Scientist: A loop phenylalanine offers an aromatic surface among the charged residues of this site, on a ChrR-like cupin domain-containing protein from Alphaproteobacteria.

The target sequence is: MDLLNQDKHTWERYTGTSLGRTVDYSGTILGFHDDAHVDVLYRWAPNAYCHFHRHFAPASSIVLEGEFHVYDYVDGKEVGHRIRQVGDYSHTSGIEDHIEQGGPEGALVIFSLYAPDGVLTQRLDDDGSVMQTVTLDALKTKHTALL

The starting minibinder, 94 residues long, is: NEELNQYERDMGTVRRVLKEYQAAAKKLPSIRGDTKEFKKALKEYEKLYEEFKKAVEEGDLKEQRKVSRKIEKVMAELYRITANILRKQEAAAQ

Predicted complex (target, then binder):
Amino acid sequence: MDLLNQDKHTWERYTGTSLGRTVDYSGTILGFHDDAHVDVLYRWAPNAYCHFHRHFAPASSIVLEGEFHVYDYVDGKEVGHRIRQVGDYSHTSGIEDHIEQGGPEGALVIFSLYAPDGVLTQRLDDDGSVMQTVTLDALKTKHTALL
Amino acid sequence: NEELNQYERDMGTVRRVLKEYQAAAKKLPSIRGDTKEFKKALKEYEKLYEEFKKAVEEGDLKEQRKVSRKIEKVMAELYRITANILRKQEAAAQ
Repeated sequence: MDLLNQDKHTWERYTGTSLGRTVDYSGTILGFHDDAHVDVLYRWAPNAYCHFHRHFAPASSIVLEGEFHVYDYVDGKEVGHRIRQVGDYSHTSGIEDHIEQGGPEGALVIFSLYAPDGVLTQRLDDDGSVMQTVTLDALKTKHTALL
Repeated sequence: NEELNQYERDMGTVRRVLKEYQAAAKKLPSIRGDTKEFKKALKEYEKLYEEFKKAVEEGDLKEQRKVSRKIEKVMAELYRITANILRKQEAAAQ
């Protein structure tokens, strides 16, 4: 599969504001490999963010293009800032609140998520209130409807 | 130590999540048992975090690996309990 060719993928674009920051990123589902795994490709516009969210599902990820910034939060306060360069491999099995950002040239990141109990993430409001829970079943339903 | 930093961040978030679930359990009896199980698992995580931190301070790589595997198991338990709570909250909202 040609991950770097934008024309090979059907992108869903997400825009808005989160934590006072411009949200502009896109995602595409690459595939489901069993009842518990999904591979997703995400692309951030230059200097733009995703929504503030809580991550539950164990994830492995690799930065494919650009520069990828991760801002970690606890009790509504930023407690960490990580900068990931092309080729950076990461695995997490933790529950974390964060917001991510594309660098000056944006970012392209592949994620492999393992959700044996079906929960992936929650989108959070600026005060940390849960706005939406994203599940593996919801992604499967959306993906099937678009085929 | 990148793992130590990760475990500390996760612990902070899980503590906040527990407060959220305790507040929700006042209004939703069906998650009260799950919330107590979540709290118990968090206490075990906190104990293991301190053991991991000590192993890092002592430079004991074998102990670090051993405790990290236990932390991963407790995080998997926290994930399972979270999923149960969220399903019950969604069902109650229907």

How do they meet?

Colleague: Binder helix 1 runs past the target's R54, I95 and E96, while helix 3 covers that phenylalanine, F56, and the loop around target D117. All structures and binding outcomes here are computed, and none is measured.

Scientist: What does V17->L/E20->D/E72->L do to the binder?

Colleague: Computed binding drops sharply. In the baseline, V17 rests against target R54, E20 forms a salt bridge with it, and E72 grazes target S93. The shorter aspartate may not reach the arginine, but the variant has no reliable placement to show this.

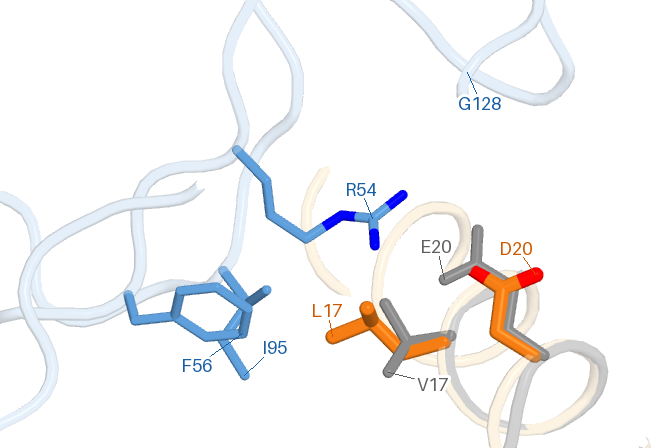
V17->L/E20->D on the earlier pose near target R54 and F56, with old side chains gray, new ones orange and target residues blue. These views use one predicted model apiece and draw its polar contacts as dashes; the text goes by what most predictions agree on, which may be fewer bonds.

Scientist: And D10->L/G12->R/R16->G, all in helix 1?

Colleague: That ranks far lower, with no dependable complex. D10 originally lies against target G94 and E96, G12 skims target V74, and R16 hydrogen-bonds to the backbone of target D127. Glycine cannot keep that bond and may loosen the helix, though any of the edits could be responsible.

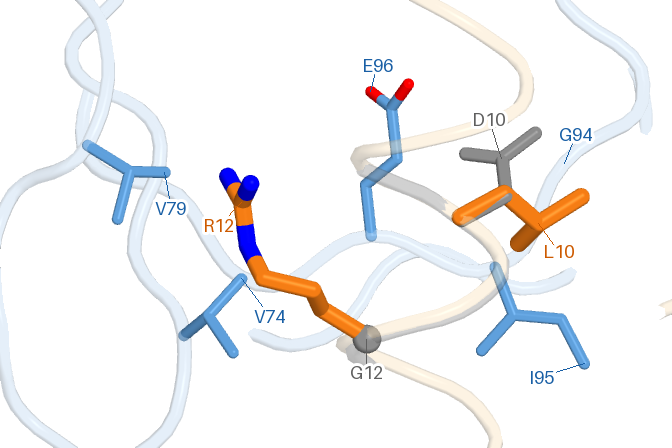
D10->L/G12->R on the earlier pose, near target V74, G94 and E96.

Scientist: What about E72->S/T82->I in helix 3?

Colleague: The calculation strongly disfavors it. In the baseline, T82 touches target F56 and E72 only brushes target S93. Those contacts don't explain why the variant finds no convincing fit.

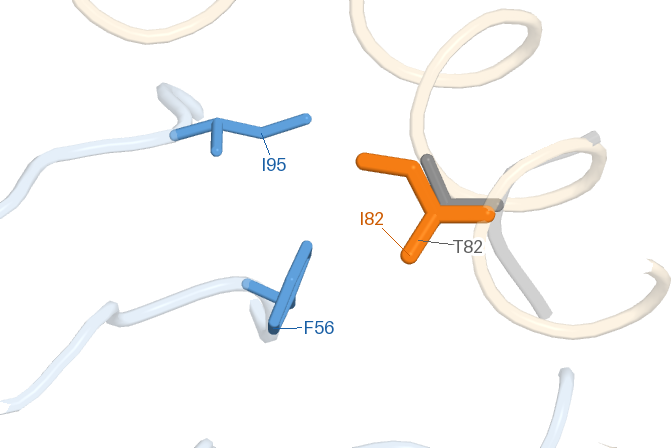
T82->I on the earlier pose, beside target F56 and I95.

Scientist: How does D10->Q fare alone?

Colleague: It ranks far higher and becomes the baseline. Aspartate puts a negative charge next to target E96. Glutamine keeps the packing against target G94 and E96 and adds hydrogen bonds to target T92 and E96, so the neutral amide probably turns repulsion into attraction.

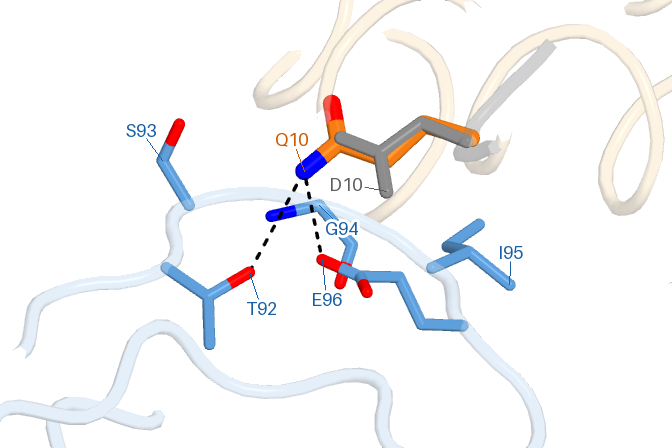
D10->Q with target T92, G94 and E96.

Scientist: From there, what about Q10->H/R16->L/Y79->L?

Colleague: It is predicted to weaken binding greatly, leaving the pose uncertain. The round replaces the new amide, R16's salt bridge to target D75, and a helix 3 tyrosine that spans target F56, A57 and the D117 loop. Their separate costs are unknown.

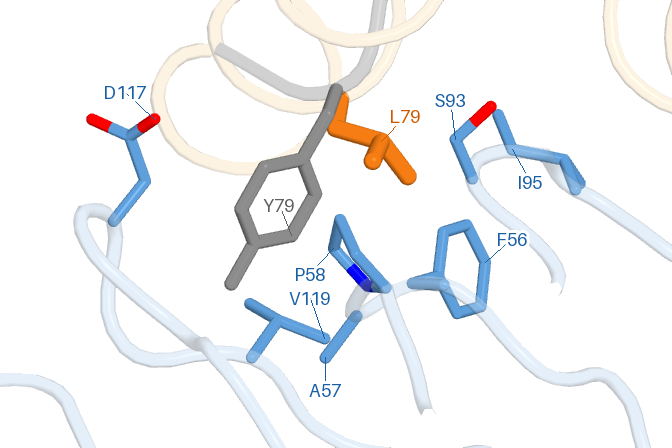
Y79->L on the earlier pose, among target F56, A57, D117 and V119.

Scientist: Does V14->I in helix 1 matter?

Colleague: Computed binding is about level, so valine stays. Both side chains lean on target I95, and the extra carbon finds no new partner.

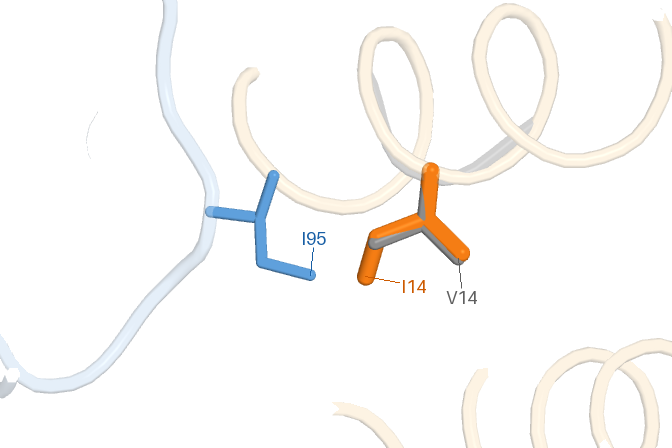
V14->I beside target I95.

Scientist: And E20->Q?

Colleague: It is heavily disfavored, with no trustworthy pose. Glutamine has about the reach of glutamate but lacks its charge, which suggests that the salt bridge to target R54 is what matters.

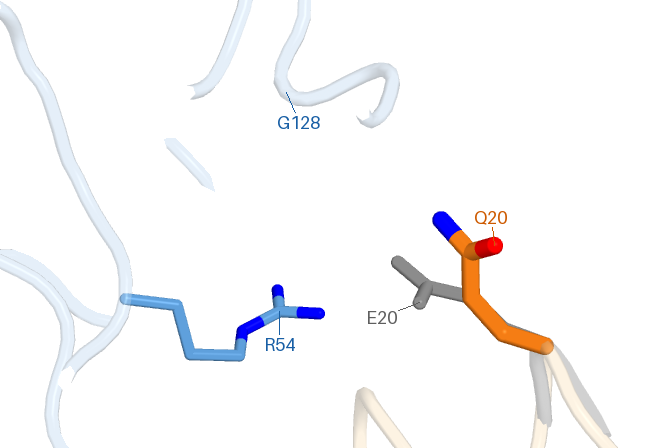
E20->Q on the earlier pose, near target R54 and G128.

Scientist: What comes of A83->R in helix 3?

Colleague: Computed binding goes down. Arginine keeps alanine's contact with target D117 and reaches target G118, but forms no salt bridge. Meanwhile, binder Y79 loses its packing against target P116 and D117 and its hydrogen bond to the G118 backbone. The longer side chain may displace the tyrosine.

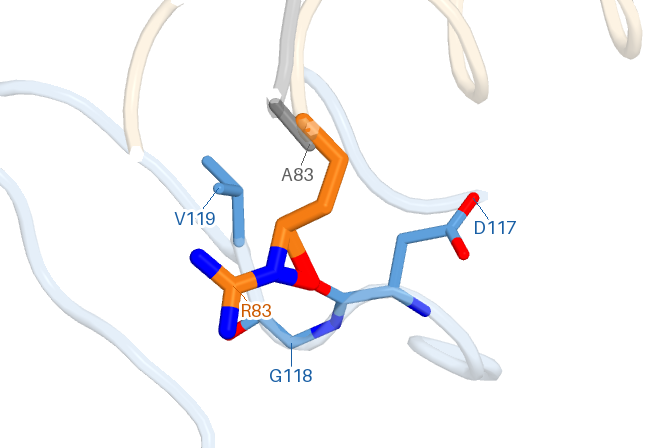
A83->R with target D117, G118 and V119.

Scientist: How about Q6->N/E20->Y in helix 1?

Colleague: The pair ranks far lower and cannot be placed reliably. Q6 hydrogen-bonds to the target's T92 and H91 backbone, which asparagine may be too short to do. Tyrosine also removes the charge facing target R54, and that loss alone could suffice.

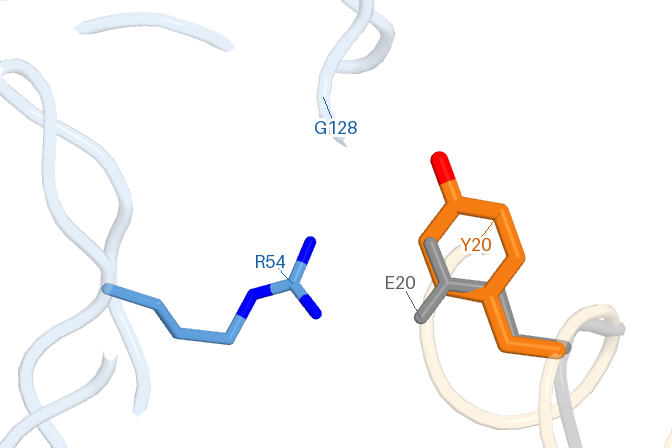
E20->Y on the earlier pose, near target R54 and G128.

Scientist: What does T82->W do?

Colleague: It is predicted to weaken binding. Tryptophan keeps the contact with target F56 and adds target V119 and Q122, but binder Q10 loses its hydrogen bonds to target T92 and E96. Bulk on helix 3 seems to disturb the fit of helix 1.

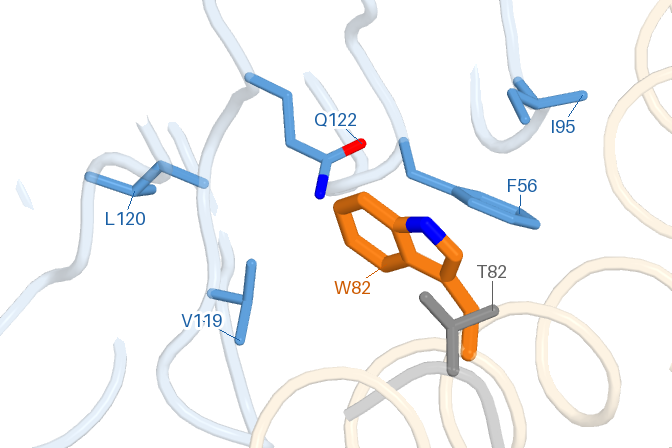
T82->W among target F56, V119 and Q122.

Scientist: And R9->I/L86->I?

Colleague: The calculation favors this pair, and both edits carry forward. In helix 1, R9 makes salt bridges with target D72 and E96 but sits near the positive target R82. I9 sheds the attractions and the repulsion while still touching target D72 and V79. In helix 3, I86 adds target F56 to leucine's contact with target V119. Either edit could supply the gain.

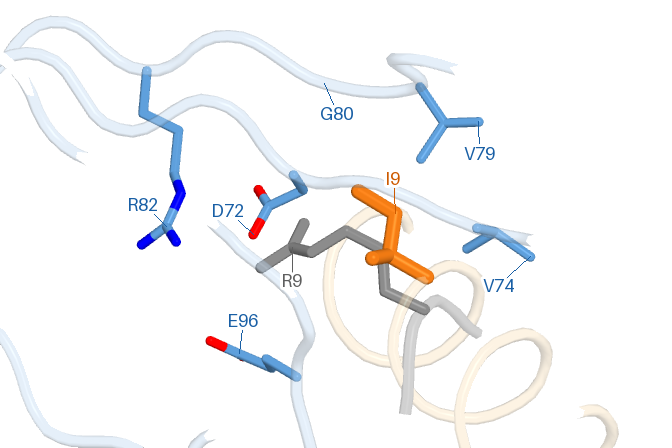
R9->I with target D72, V79, R82 and E96.

Scientist: What happens with E2->P/L78->R/I86->E?

Colleague: Computed binding falls steeply. Position 2 has no lasting contact either way. L78 hardly reaches target I95, whereas R78 packs there and hydrogen-bonds to the backbone of target F56 and S93. E86 trades packing against F56 for a hydrogen bond to target Q122, and binder E90 loses its bond to target T133. The new bonds may not repay the cost of putting charges against nonpolar surface.

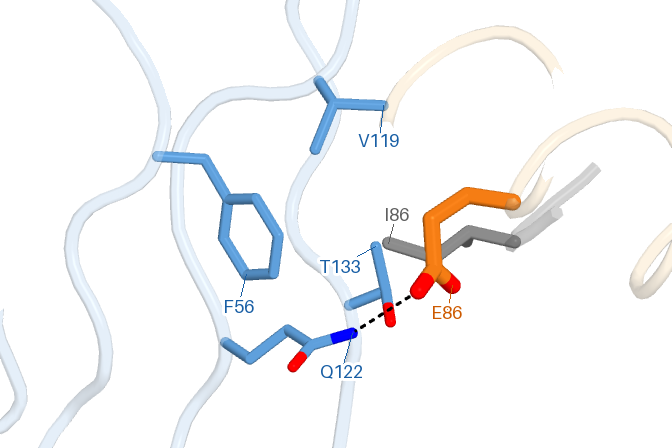
I86->E with target F56, V119, Q122 and T133.

Scientist: And with E2->L/M75->F/T82->S?

Colleague: That ranks higher and is the new baseline. L2 makes no steady contact, F75 in helix 3 covers target S93 and G94 as methionine does, and S82 still meets target F56. With the partners unchanged, the contacts leave the gain unexplained.

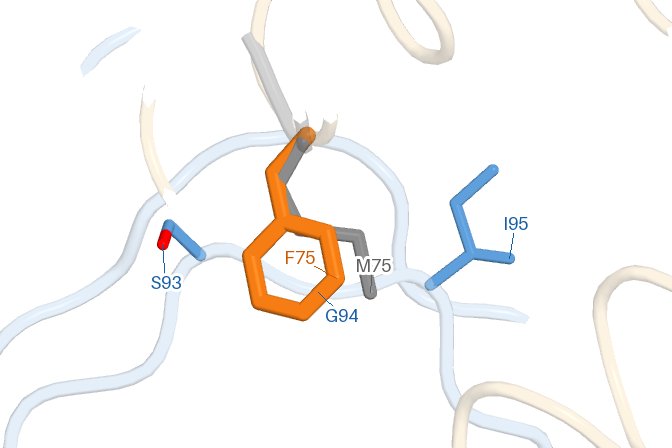
M75->F beside target S93, G94 and I95.

Scientist: How does Q10->F compare?

Colleague: It ranks far lower, without a credible pose. A phenyl ring cannot make glutamine's hydrogen bonds to target T92 and E96, and may be too bulky for this polar spot.

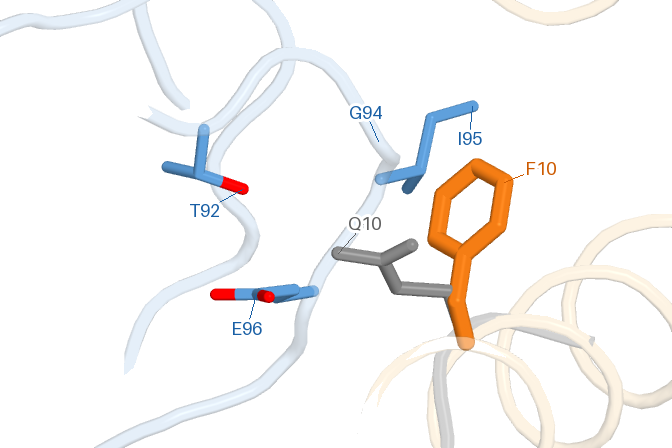
Q10->F on the earlier pose, near target T92, G94 and E96.

Scientist: What about Y79->F/R80->Y/E90->R in helix 3?

Colleague: The calculation strongly disfavors it and settles on no clear complex. Phenylalanine lacks the hydroxyl, the likely source of Y79's hydrogen bonds to the backbone of target G118 and V119. But R80 touches target D117 and E90 bonds to target T133, so the cost may be shared.

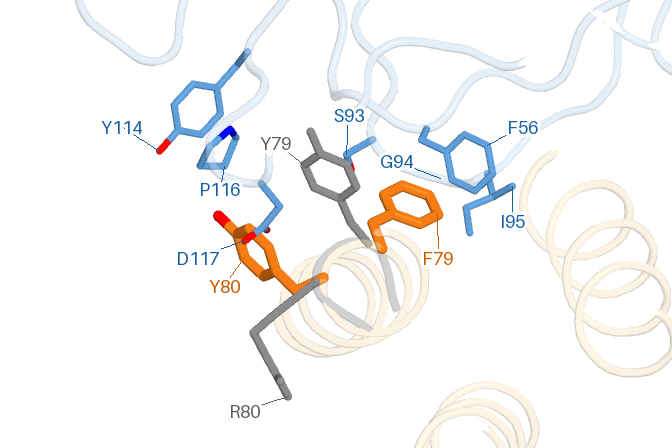
Y79->F/R80->Y on the earlier pose, near target F56, P116 and D117.

Scientist: And I9->V/E72->Y/I86->L?

Colleague: Computed binding goes far down, and the binder shifts. V9 loses hold of target D72 and V79, and L86 of target F56, V119 and Q122. Position 72 switches its hydrogen bond from target S93 to S112. Leucine at 86 does make contact in earlier baselines, so its loss here may reflect the shift.

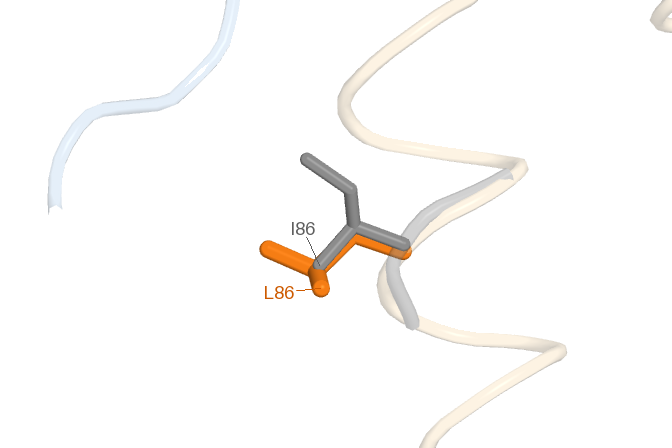
I86->L with the old binder laid onto the new pose and no target residue near enough to draw.

Scientist: What does Y21->F do in helix 1?

Colleague: The ranking is essentially unchanged, and tyrosine stays. Y21 only grazes target F56 and F21 has no persistent contact, so the hydroxyl appears to contribute little.

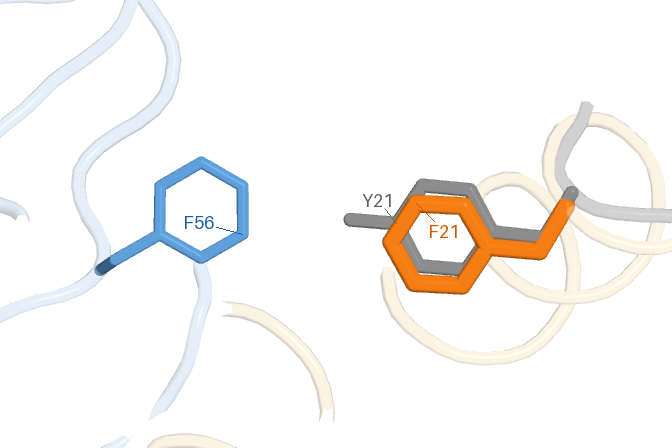
Y21->F near target F56.

Scientist: How does V14->I fare on this baseline?

Colleague: Predicted binding again holds steady, and the edit is not kept. Either branched side chain sits against target I95.

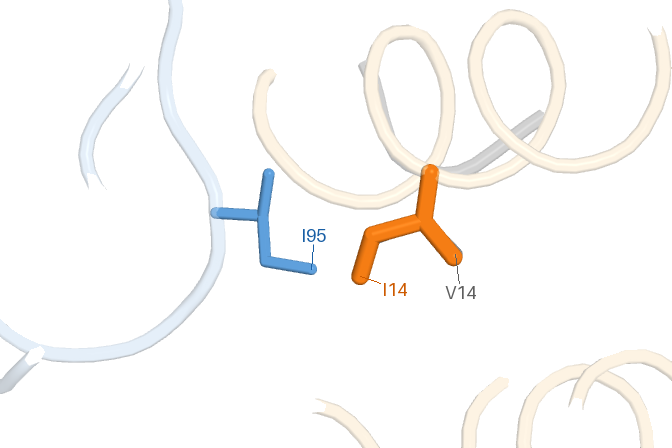
V14->I next to target I95.

Scientist: Which design ranks highest overall?

Colleague: The one carrying E2->L/R9->I/D10->Q/M75->F/T82->S/L86->I. It ranks far above the start, with a confidently predicted interface.

Its sequence is: NLELNQYEIQMGTVRRVLKEYQAAAKKLPSIRGDTKEFKKALKEYEKLYEEFKKAVEEGDLKEQRKVSRKIEKVFAELYRISANIIRKQEAAAQ

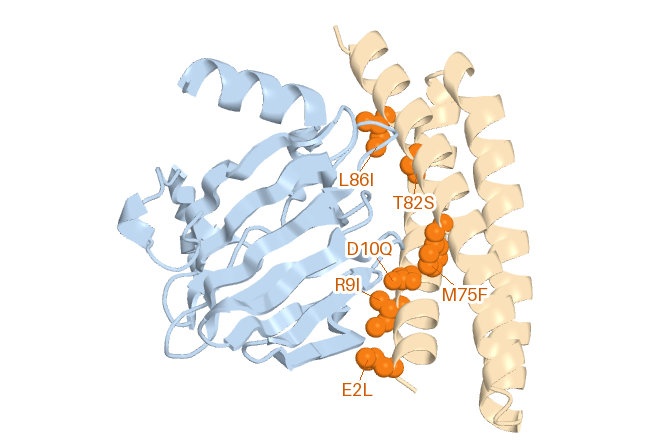
The whole final complex, with the target pale blue, the binder pale orange and side chains that differ from the start as orange spheres.

Scientist: So what does this target want from a binder?

Colleague: On helix 1, the predictions favor a neutral amide at 10 to bond with target T92 and E96, and glutamate at 20 to pair with target R54. Single edits support both. Valine or isoleucine at 14 suits target I95.

On helix 3, they favor keeping tyrosine at 79, packed between target F56 and the D117 loop and bonded to that loop's backbone, with small neighbors at 82 and 83. Isoleucine at 86 and phenylalanine at 75 supply nonpolar packing, as isoleucine at 9 does on helix 1. The evidence for 9, 75, 79 and 86 comes only from combined edits.

The predictions disfavor an acid or a phenyl ring at 10, losing the charge at 20, and bulk at 82 or 83, where added contacts come with lost hydrogen bonds elsewhere.